# Reshaping a minibinder against a Marinomonas YtkA-like protein

We started with a helical minibinder of 68 residues, which rested its second and third helices against the strands and nearby loops of a YtkA-like domain-containing protein from an unclassified Marinomonas. All the structures here were computed, and so were the outcomes, judged at the modelled interface with nothing measured.

The target sequence: MHFRFLLFSISLISSHCVVAAETCEPIDNAWILLTSGSFELSARSQPKEINTSKPFDLIVNICHNKQAYIGSLKFDAQMPMHKHGMNYQASITNQNNGQYLIQGSLLHMPGLWRFSFTLDSLKQPIFYHYALP

The starting binder: MDEDTEKYEAFLEELEKLIEEAEYDDEEQRQDFRQAFRQLRERGRKRLPKFVKNKKSYLKIFKDYLRK

Co-folded model of the target and the binder:
Amino acid sequence: MHFRFLLFSISLISSHCVVAAETCEPIDNAWILLTSGSFELSARSQPKEINTSKPFDLIVNICHNKQAYIGSLKFDAQMPMHKHGMNYQASITNQNNGQYLIQGSLLHMPGLWRFSFTLDSLKQPIFYHYALP
Amino acid sequence: MDEDTEKYEAFLEELEKLIEEAEYDDEEQRQDFRQAFRQLRERGRKRLPKFVKNKKSYLKIFKDYLRK
Repeated sequence: MHFRFLLFSISLISSHCVVAAETCEPIDNAWILLTSGSFELSARSQPKEINTSKPFDLIVNICHNKQAYIGSLKFDAQMPMHKHGMNYQASITNQNNGQYLIQGSLLHMPGLWRFSFTLDSLKQPIFYHYALP
Repeated sequence: MDEDTEKYEAFLEELEKLIEEAEYDDEEQRQDFRQAFRQLRERGRKRLPKFVKNKKSYLKIFKDYLRK
């Protein structure tokens, strides 16, 4: 006599990935780390070293309440004492996961620069001050 | 404590004193320089030898802003 166990296909509750959607962590090798209220911004540059008159990119990650920020980002860099900005616009690619790629930034002279990260939901930009030697 | 660490710390003491004792046009300018100091300190701690190489240039940047 053969006893065949009919394994019921258990209706595994396969419906939900239990991982919290969009767990937001700082990017690897960030050297820009900023907090404004419930917002956390991390960024690094490519190349690692920003040099006068050489283009660079910023890889940016923005968390809101530990979740990926979903919204627009504007970026600018100015020298506070002279009101001098970057020559022209970096382009920004929103990767729709809290990450942004800012391409084609250039600082044309040494000195103190203020990076401004403007988010939709904040009245004030988030500032990072970069001393370019 | 090694030589680079001593130079880094001496630089930070000099810079902090300059920033705290300076006269500013308004509170926004004061906070800009305080943020610049904190952010420079944090970045320098992660790359100490390179930062110490540039300490004169960094100090000059802040001195030129605060005296001009």

Along the binder's second helix, Glu28 and Asp32 formed salt bridges with the target's Arg114, while Ala36, Gln39 and Arg43 met a patch comprising Trp31, Leu112, Tyr128, His129 and Tyr130. In the following binder loop, Arg47 paired with the target's Glu49. The third helix laid Tyr58, Ile61 and Tyr65 across a mostly nonpolar stretch of target that included Met81, Leu112, Ala131 and Pro133.

Each trial made one replacement in the binder and was compared with the working design, meaning the best one up to that point.

## Trial 1: Gln39 to His

We began in the second helix, changing Gln39 to His, and predicted affinity was much higher. Like the glutamine, the histidine lay against the target's Tyr128 and hydrogen-bonded to the backbone of His129. Farther away, the binder's Tyr65 gained a hydrogen bond to the target's His82. A flat, less flexible ring may suit the neighbouring tyrosine better, though such similar contacts hardly explain the size of the gain. His39 entered the working design.

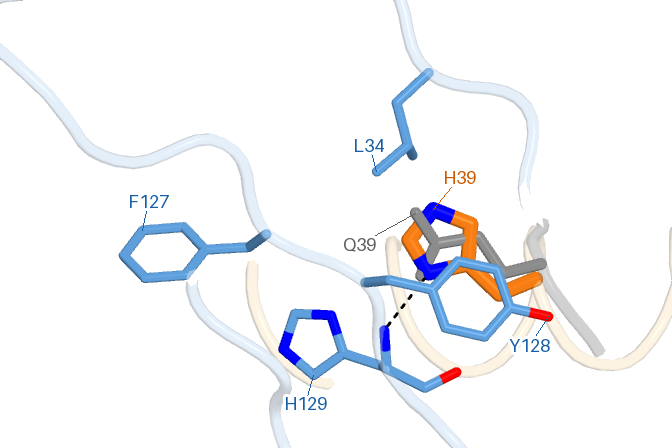
Gln39 to His beside the target's Leu34, Phe127, Tyr128 and His129, with the old side chain gray, the new one orange and target residues blue. These views use one predicted model apiece and draw its polar contacts as dashes; some don't hold up in repeat predictions, and the text doesn't count them.

## Trial 2: Asp32 to Gln

Replacing Asp32 with Gln had a strongly negative predicted effect. The aspartate, in the second helix, had formed a salt bridge with the target's Arg114, and the variant could not be placed reliably on the target. Glutamine can make hydrogen bonds but carries no charge, so the charge pairing was probably what mattered.

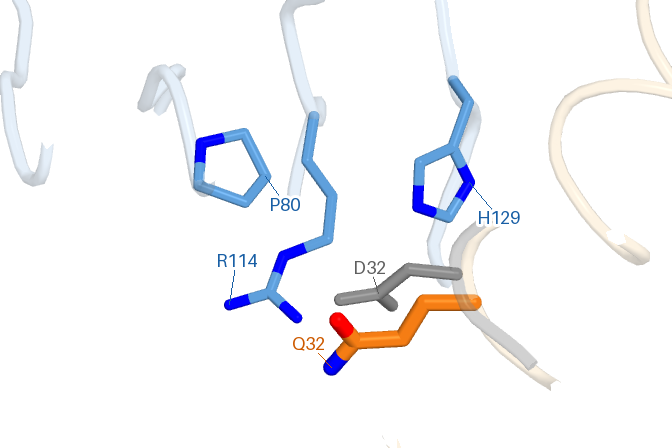
Asp32 to Gln near the target's Pro80, Arg114 and His129, with the variant laid onto the earlier pose.

## Trial 3: Glu42 to Ala

With Glu42 changed to Ala, predicted affinity was lower. Neither side chain at this second-helix position held a lasting contact with the target, so the interface offered no explanation. The glutamate may have helped the binder internally, by pairing with positive charges along its own helix.

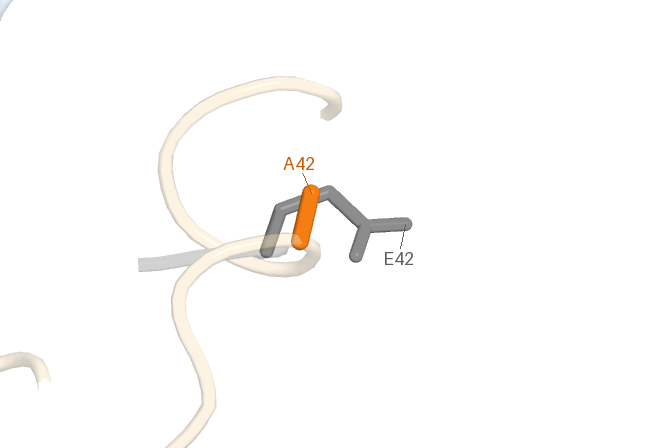
Glu42 to Ala, with no target residue close enough to draw.

## Trial 4: Phe62 to Arg

In the third helix, Phe62 to Arg gave a large drop in predicted affinity. The phenylalanine had only grazed the target's Ala131. The arginine found no consistent partner, and the binder sat in a different pose. Perhaps the ring supported the binder's own core, where a charge would be poorly tolerated.

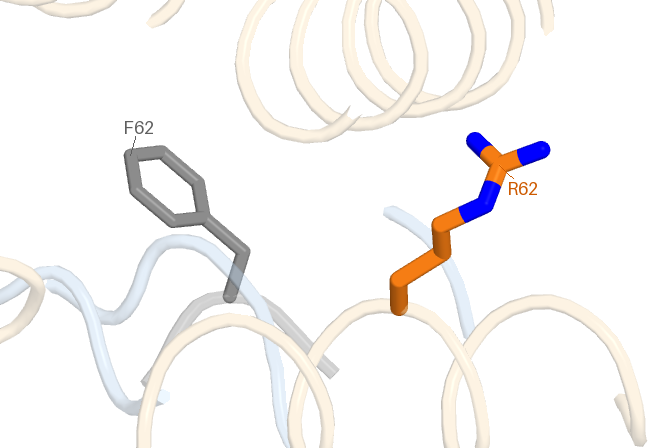
Phe62 to Arg, with the old binder laid onto the new pose and no target residue close enough to draw.

## Trial 5: Tyr58 to Lys

The predicted effect of Tyr58 to Lys was sharply negative. From the third helix, the tyrosine had covered the target's Ala131 and Pro133, whereas with lysine the binder's placement became uncertain. Aromatic rings fit well against proline, and a flexible, charged chain was likely a poor substitute.

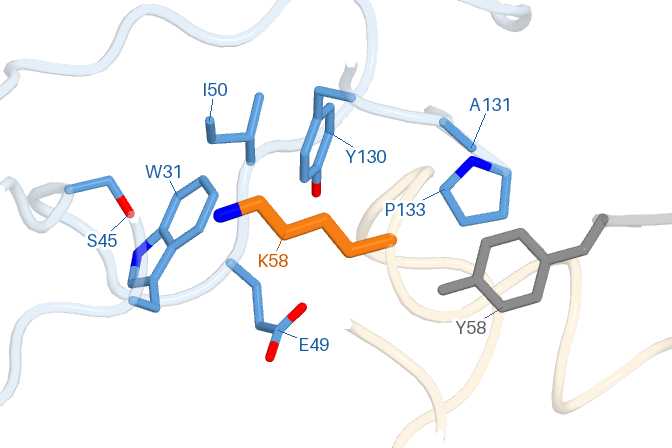
Tyr58 to Lys near the target's Tyr130, Ala131 and Pro133, with the variant laid onto the earlier pose.

## Trial 6: Arg43 to Met

Back in the second helix, Arg43 to Met left predicted affinity essentially unchanged. In the working design, the arginine lay against the target's Trp31 and Tyr130 and formed a salt bridge with Glu49. Methionine retained only Trp31.

Elsewhere, the binder's His39 added contact with the target's Leu34 and a hydrogen bond to His129, and binder Arg47 reached target Trp31. Against that, the binder's Asp32 and Phe33 lost their respective target partners, Arg114 and Met81. Gains and losses seemingly balanced, and we stayed with arginine.

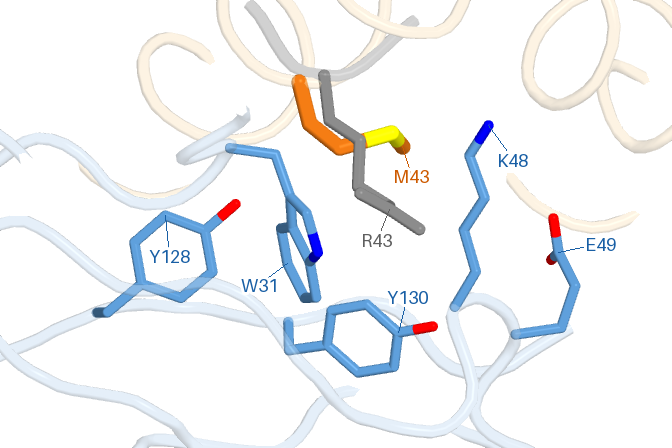
Arg43 to Met among the target's Trp31, Lys48, Glu49, Tyr128 and Tyr130.

## Trial 7: Arg43 to Asn

At the same position, Arg43 to Asn made predicted affinity much lower. The short amide merely brushed the target's Trp31, Tyr128 and Tyr130, and the binder's Arg47 also lost its salt bridge to target Glu49. Since uncharged methionine had been tolerated, charge alone could not account for this. More likely, the position needed a long side chain with enough nonpolar surface to cover the tryptophan.

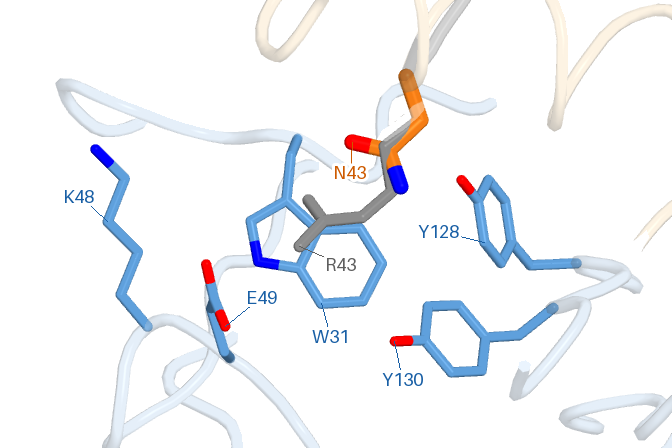
Arg43 to Asn among the target's Trp31, Lys48, Glu49, Tyr128 and Tyr130.

## Trial 8: Phe62 to Met

Changing Phe62 to Met had a large negative predicted effect. The original ring had made only glancing contact with the target's Ala131, yet the variant had no dependable pose. With arginine and now methionine both costly, being nonpolar seemed insufficient here. The ring's bulk and shape may have held the helices in register.

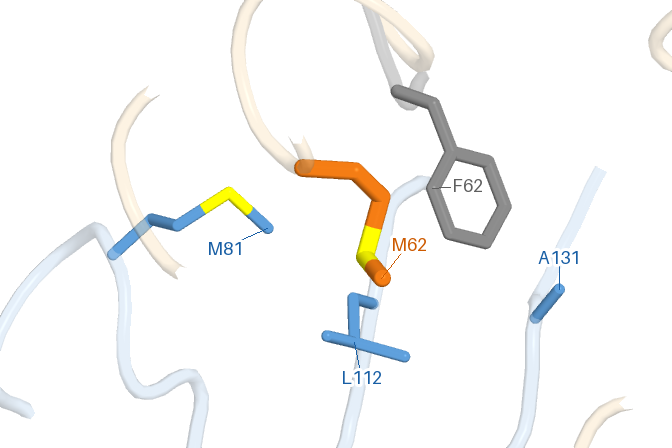
Phe62 to Met near the target's Met81, Leu112 and Ala131.

## Trial 9: Ala36 to Trp

Predicted affinity fell steeply when Ala36 became Trp. The alanine had nestled against the target's Leu112 and His129, and with tryptophan no convincing arrangement of the complex emerged. The second helix probably came too close to these strands to leave room for so large a ring.

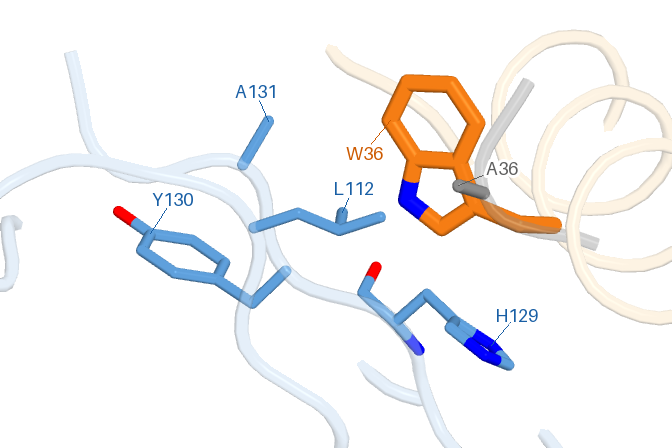
Ala36 to Trp beside the target's Leu112, His129, Tyr130 and Ala131, with the variant laid onto the earlier pose.

## Trial 10: Asp32 to Trp

For Asp32 to Trp, the predicted effect was strongly negative. Tryptophan could not reproduce the salt bridge to the target's Arg114, and the binder's position was again uncertain. An amide and an aromatic ring had now fared similarly, which pointed to their shared lack of negative charge, although both were also larger than aspartate.

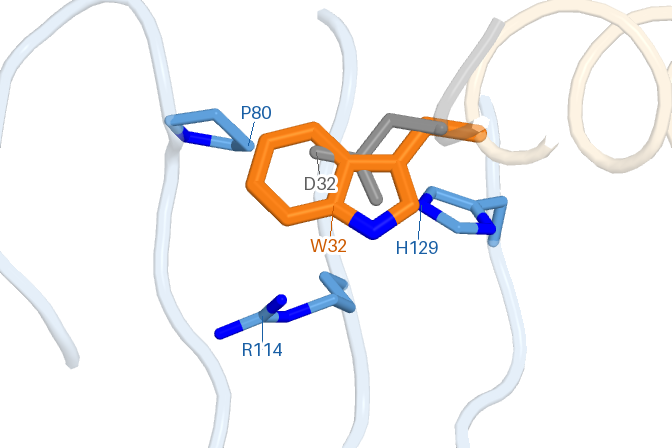
Asp32 to Trp near the target's Pro80, Arg114 and His129.

## Trial 11: Lys46 to Val

At the end of the second helix, Lys46 to Val lowered predicted affinity. The lysine had lightly touched the target's Ala30 and Leu33, while valine made no persistent contact. The binder's Tyr65 gained a hydrogen bond to the backbone of target Leu112, without offsetting the loss. Valine's shorter reach may have mattered, as may its branched shape, which suits helices poorly.

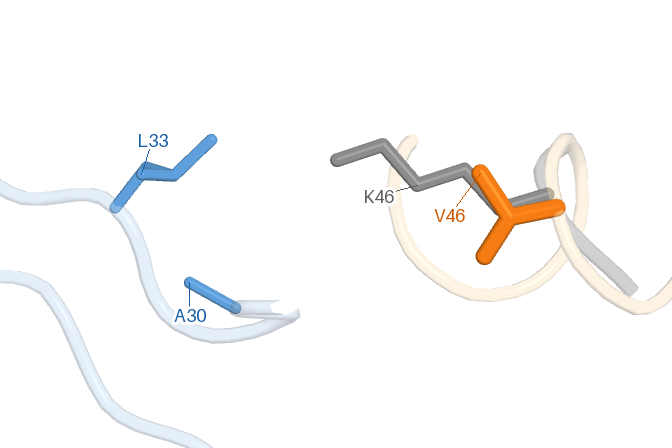
Lys46 to Val near the target's Ala30 and Leu33.

## Trial 12: Tyr58 to Asp

Tyr58 to Asp brought much lower predicted affinity. With the ring over the target's Ala131 and Pro133 gone, the binder could not be positioned with confidence. Both signs of charge had now been costly here, suggesting that this patch favored broad nonpolar cover.

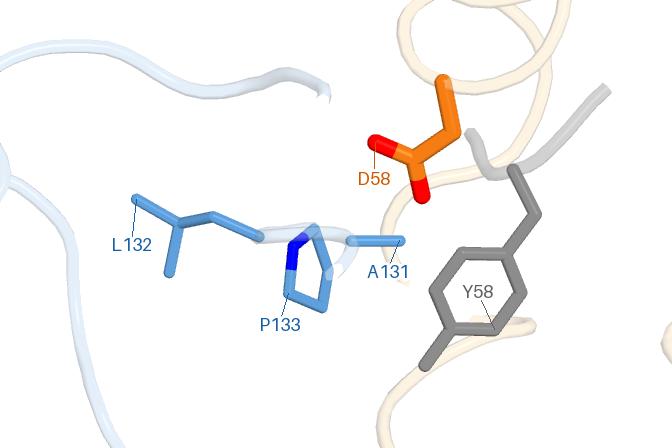
Tyr58 to Asp beside the target's Ala131, Leu132 and Pro133.

## Trial 13: Phe33 to Asp

When Phe33 was replaced by Asp, the predicted effect was heavily negative. This second-helix phenylalanine had leaned on the target's Met81, and the variant lacked a trustworthy pose. A small carboxylate offers little to a methionine, and it may also have disturbed the binder's own packing.

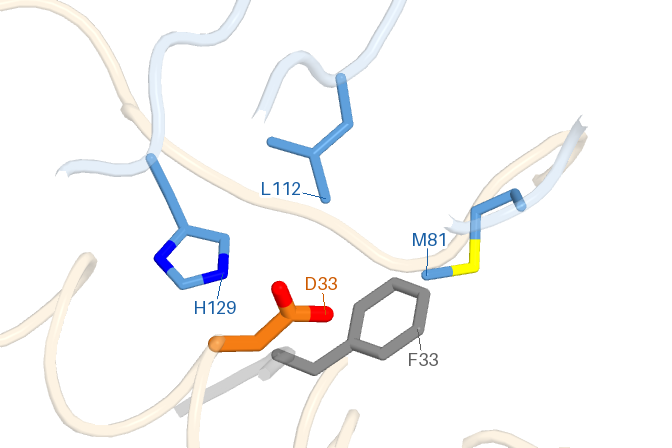
Phe33 to Asp near the target's Met81, Leu112 and His129, with the variant laid onto the earlier pose.

## Trial 14: Arg47 to Asn

In the loop between the second and third helices, Arg47 to Asn had a positive predicted effect. The arginine's salt bridge with the target's Glu49 gave way to a faint touch from asparagine. Meanwhile, the binder's His39 gained contact with the target's Ile32 and Leu34, and binder Glu42 also reached Ile32. The binder's Gln35 lost a hydrogen bond to target His129, and binder Tyr65 parted from target His82.

Asparagine is comfortable in turns, so it may have let the second helix settle against those nonpolar residues. Asn47 joined His39 in the working design.

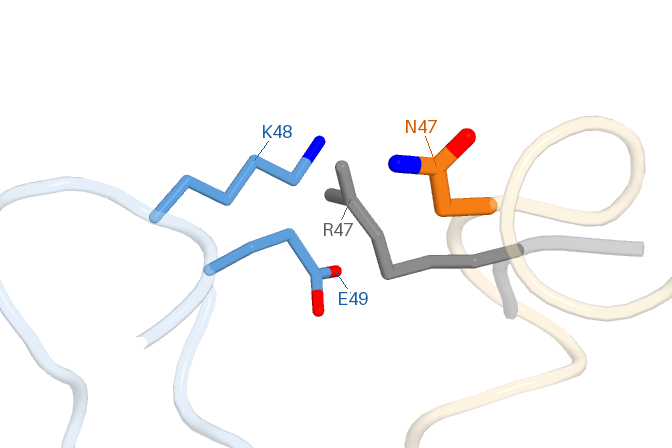
Arg47 to Asn beside the target's Lys48 and Glu49.

## Trial 15: Gln29 to Ile

Early in the second helix, Gln29 to Ile left predicted affinity far lower. Glutamine had had no regular partner, whereas isoleucine reached the target's Met81. The binder's Phe33 also gained target Leu112, and binder Lys50 formed a salt bridge with target Glu49. However, the newly acquired contacts of the binder's His39 and Glu42 with the target's Ile32 and Leu34 patch disappeared. Drawing in one end of the helix may have lifted it from a more valuable site.

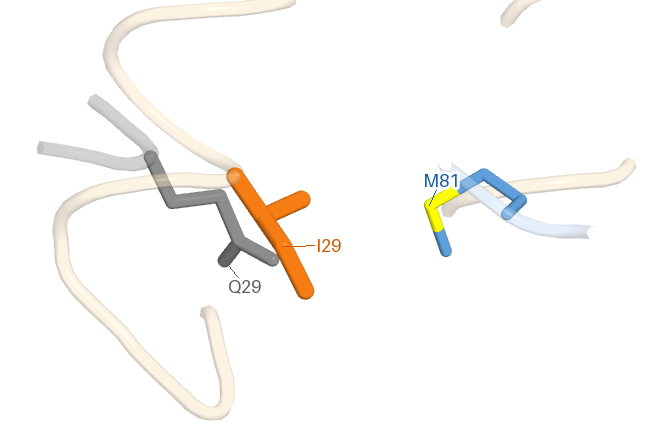
Gln29 to Ile beside the target's Met81.

## Trial 16: Tyr58 to His

The replacement of Tyr58 by His had a large negative predicted effect. Histidine kept contact with the target's Ala131 but lost Pro133. Even an aromatic ring was therefore not enough. Taken with lysine and aspartate, this suggested a need for a large, mostly nonpolar ring spanning both target residues.

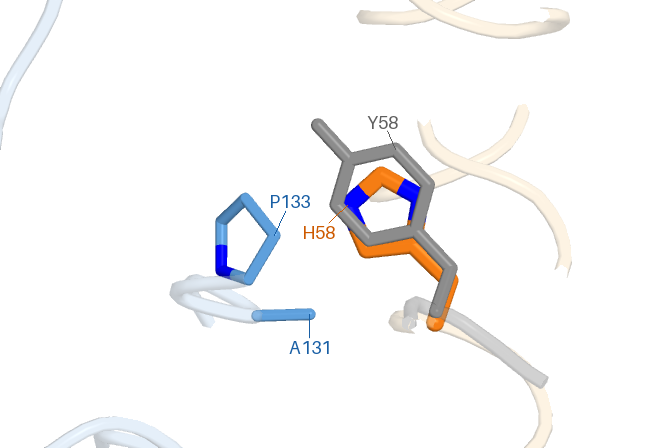
Tyr58 to His beside the target's Ala131 and Pro133.

## Trial 17: Lys50 to Glu

Reversing a charge in the third helix, Lys50 to Glu, made no appreciable difference to predicted affinity. Both side chains rested against the target's Glu49. The binder's Asn47 gained contact with the target's Lys48 and a hydrogen bond to Glu49, and binder Phe33 reached target Leu112, while binder Arg43 lost its salt bridge to Glu49. This edge of the interface seemed able to rearrange around either charge. Lys50 stayed.

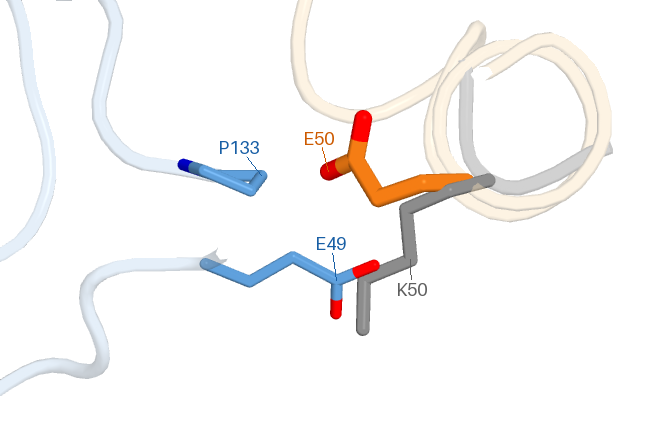
Lys50 to Glu near the target's Glu49 and Pro133.

## Trial 18: Arg41 to Lys

For Arg41 to Lys, the predicted effect was neutral. Neither side chain engaged the target steadily from this second-helix position, and the replacement preserved the positive charge. We kept Arg41.

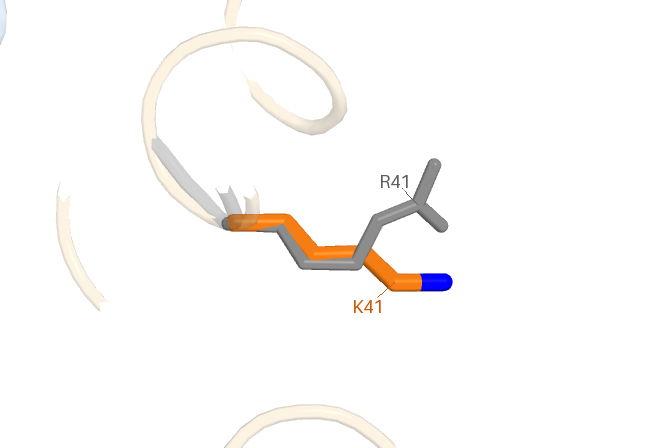
Arg41 to Lys, with no target residue close enough to draw.

## The final design

The best design overall carried Gln39 to His and Arg47 to Asn. Its predicted affinity was much higher than that of the start, and its interface was modelled with confidence.

The final binder: MDEDTEKYEAFLEELEKLIEEAEYDDEEQRQDFRQAFRHLRERGRKNLPKFVKNKKSYLKIFKDYLRK

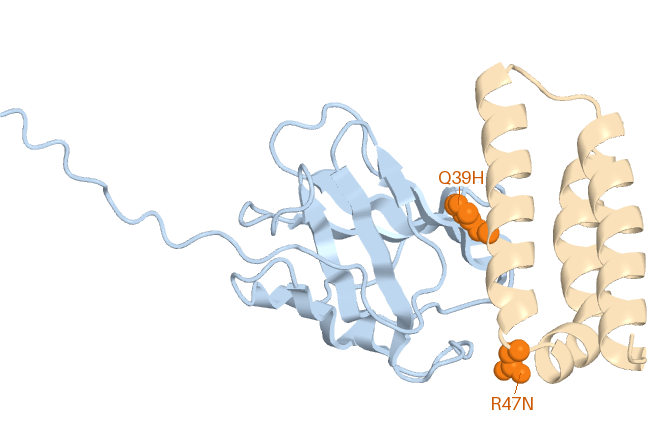
The whole final complex, with the target pale blue, the binder pale orange and the side chains that differ from the start as orange spheres.

## What this target wanted from a binder

Along the binder's second helix, the predictions favored a negative charge at 32, facing the target's Arg114, a nonpolar ring at 33 against Met81, and a small side chain at 36 against Leu112 and His129. They favored histidine at 39, which in the final design met the target's Ile32, Leu34 and Tyr128 and hydrogen-bonded to the backbone of His129. Position 43 called for a long side chain, arginine or methionine, to cover the target's Trp31.

On the third helix, they favored tyrosine at 58, spanning the target's Ala131 and Pro133. The binder's Ile61 stayed against the target's Gly111, Leu112 and Ala131, though it was never varied. In the connecting loop, asparagine at 47 was preferred to arginine despite the lost salt bridge, while position 50 accepted either charge.

The predictions argued against removing the charge at 32, crowding 36, shortening 43 to asparagine, or putting smaller or charged residues at 33 and 58. They also favored keeping the binder's Gln29, Glu42, Lys46 and Phe62, which had little or no target contact when tested. Above all, they disfavored a new contact that came at the expense of the second helix's seat on the target's Ile32 and Leu34.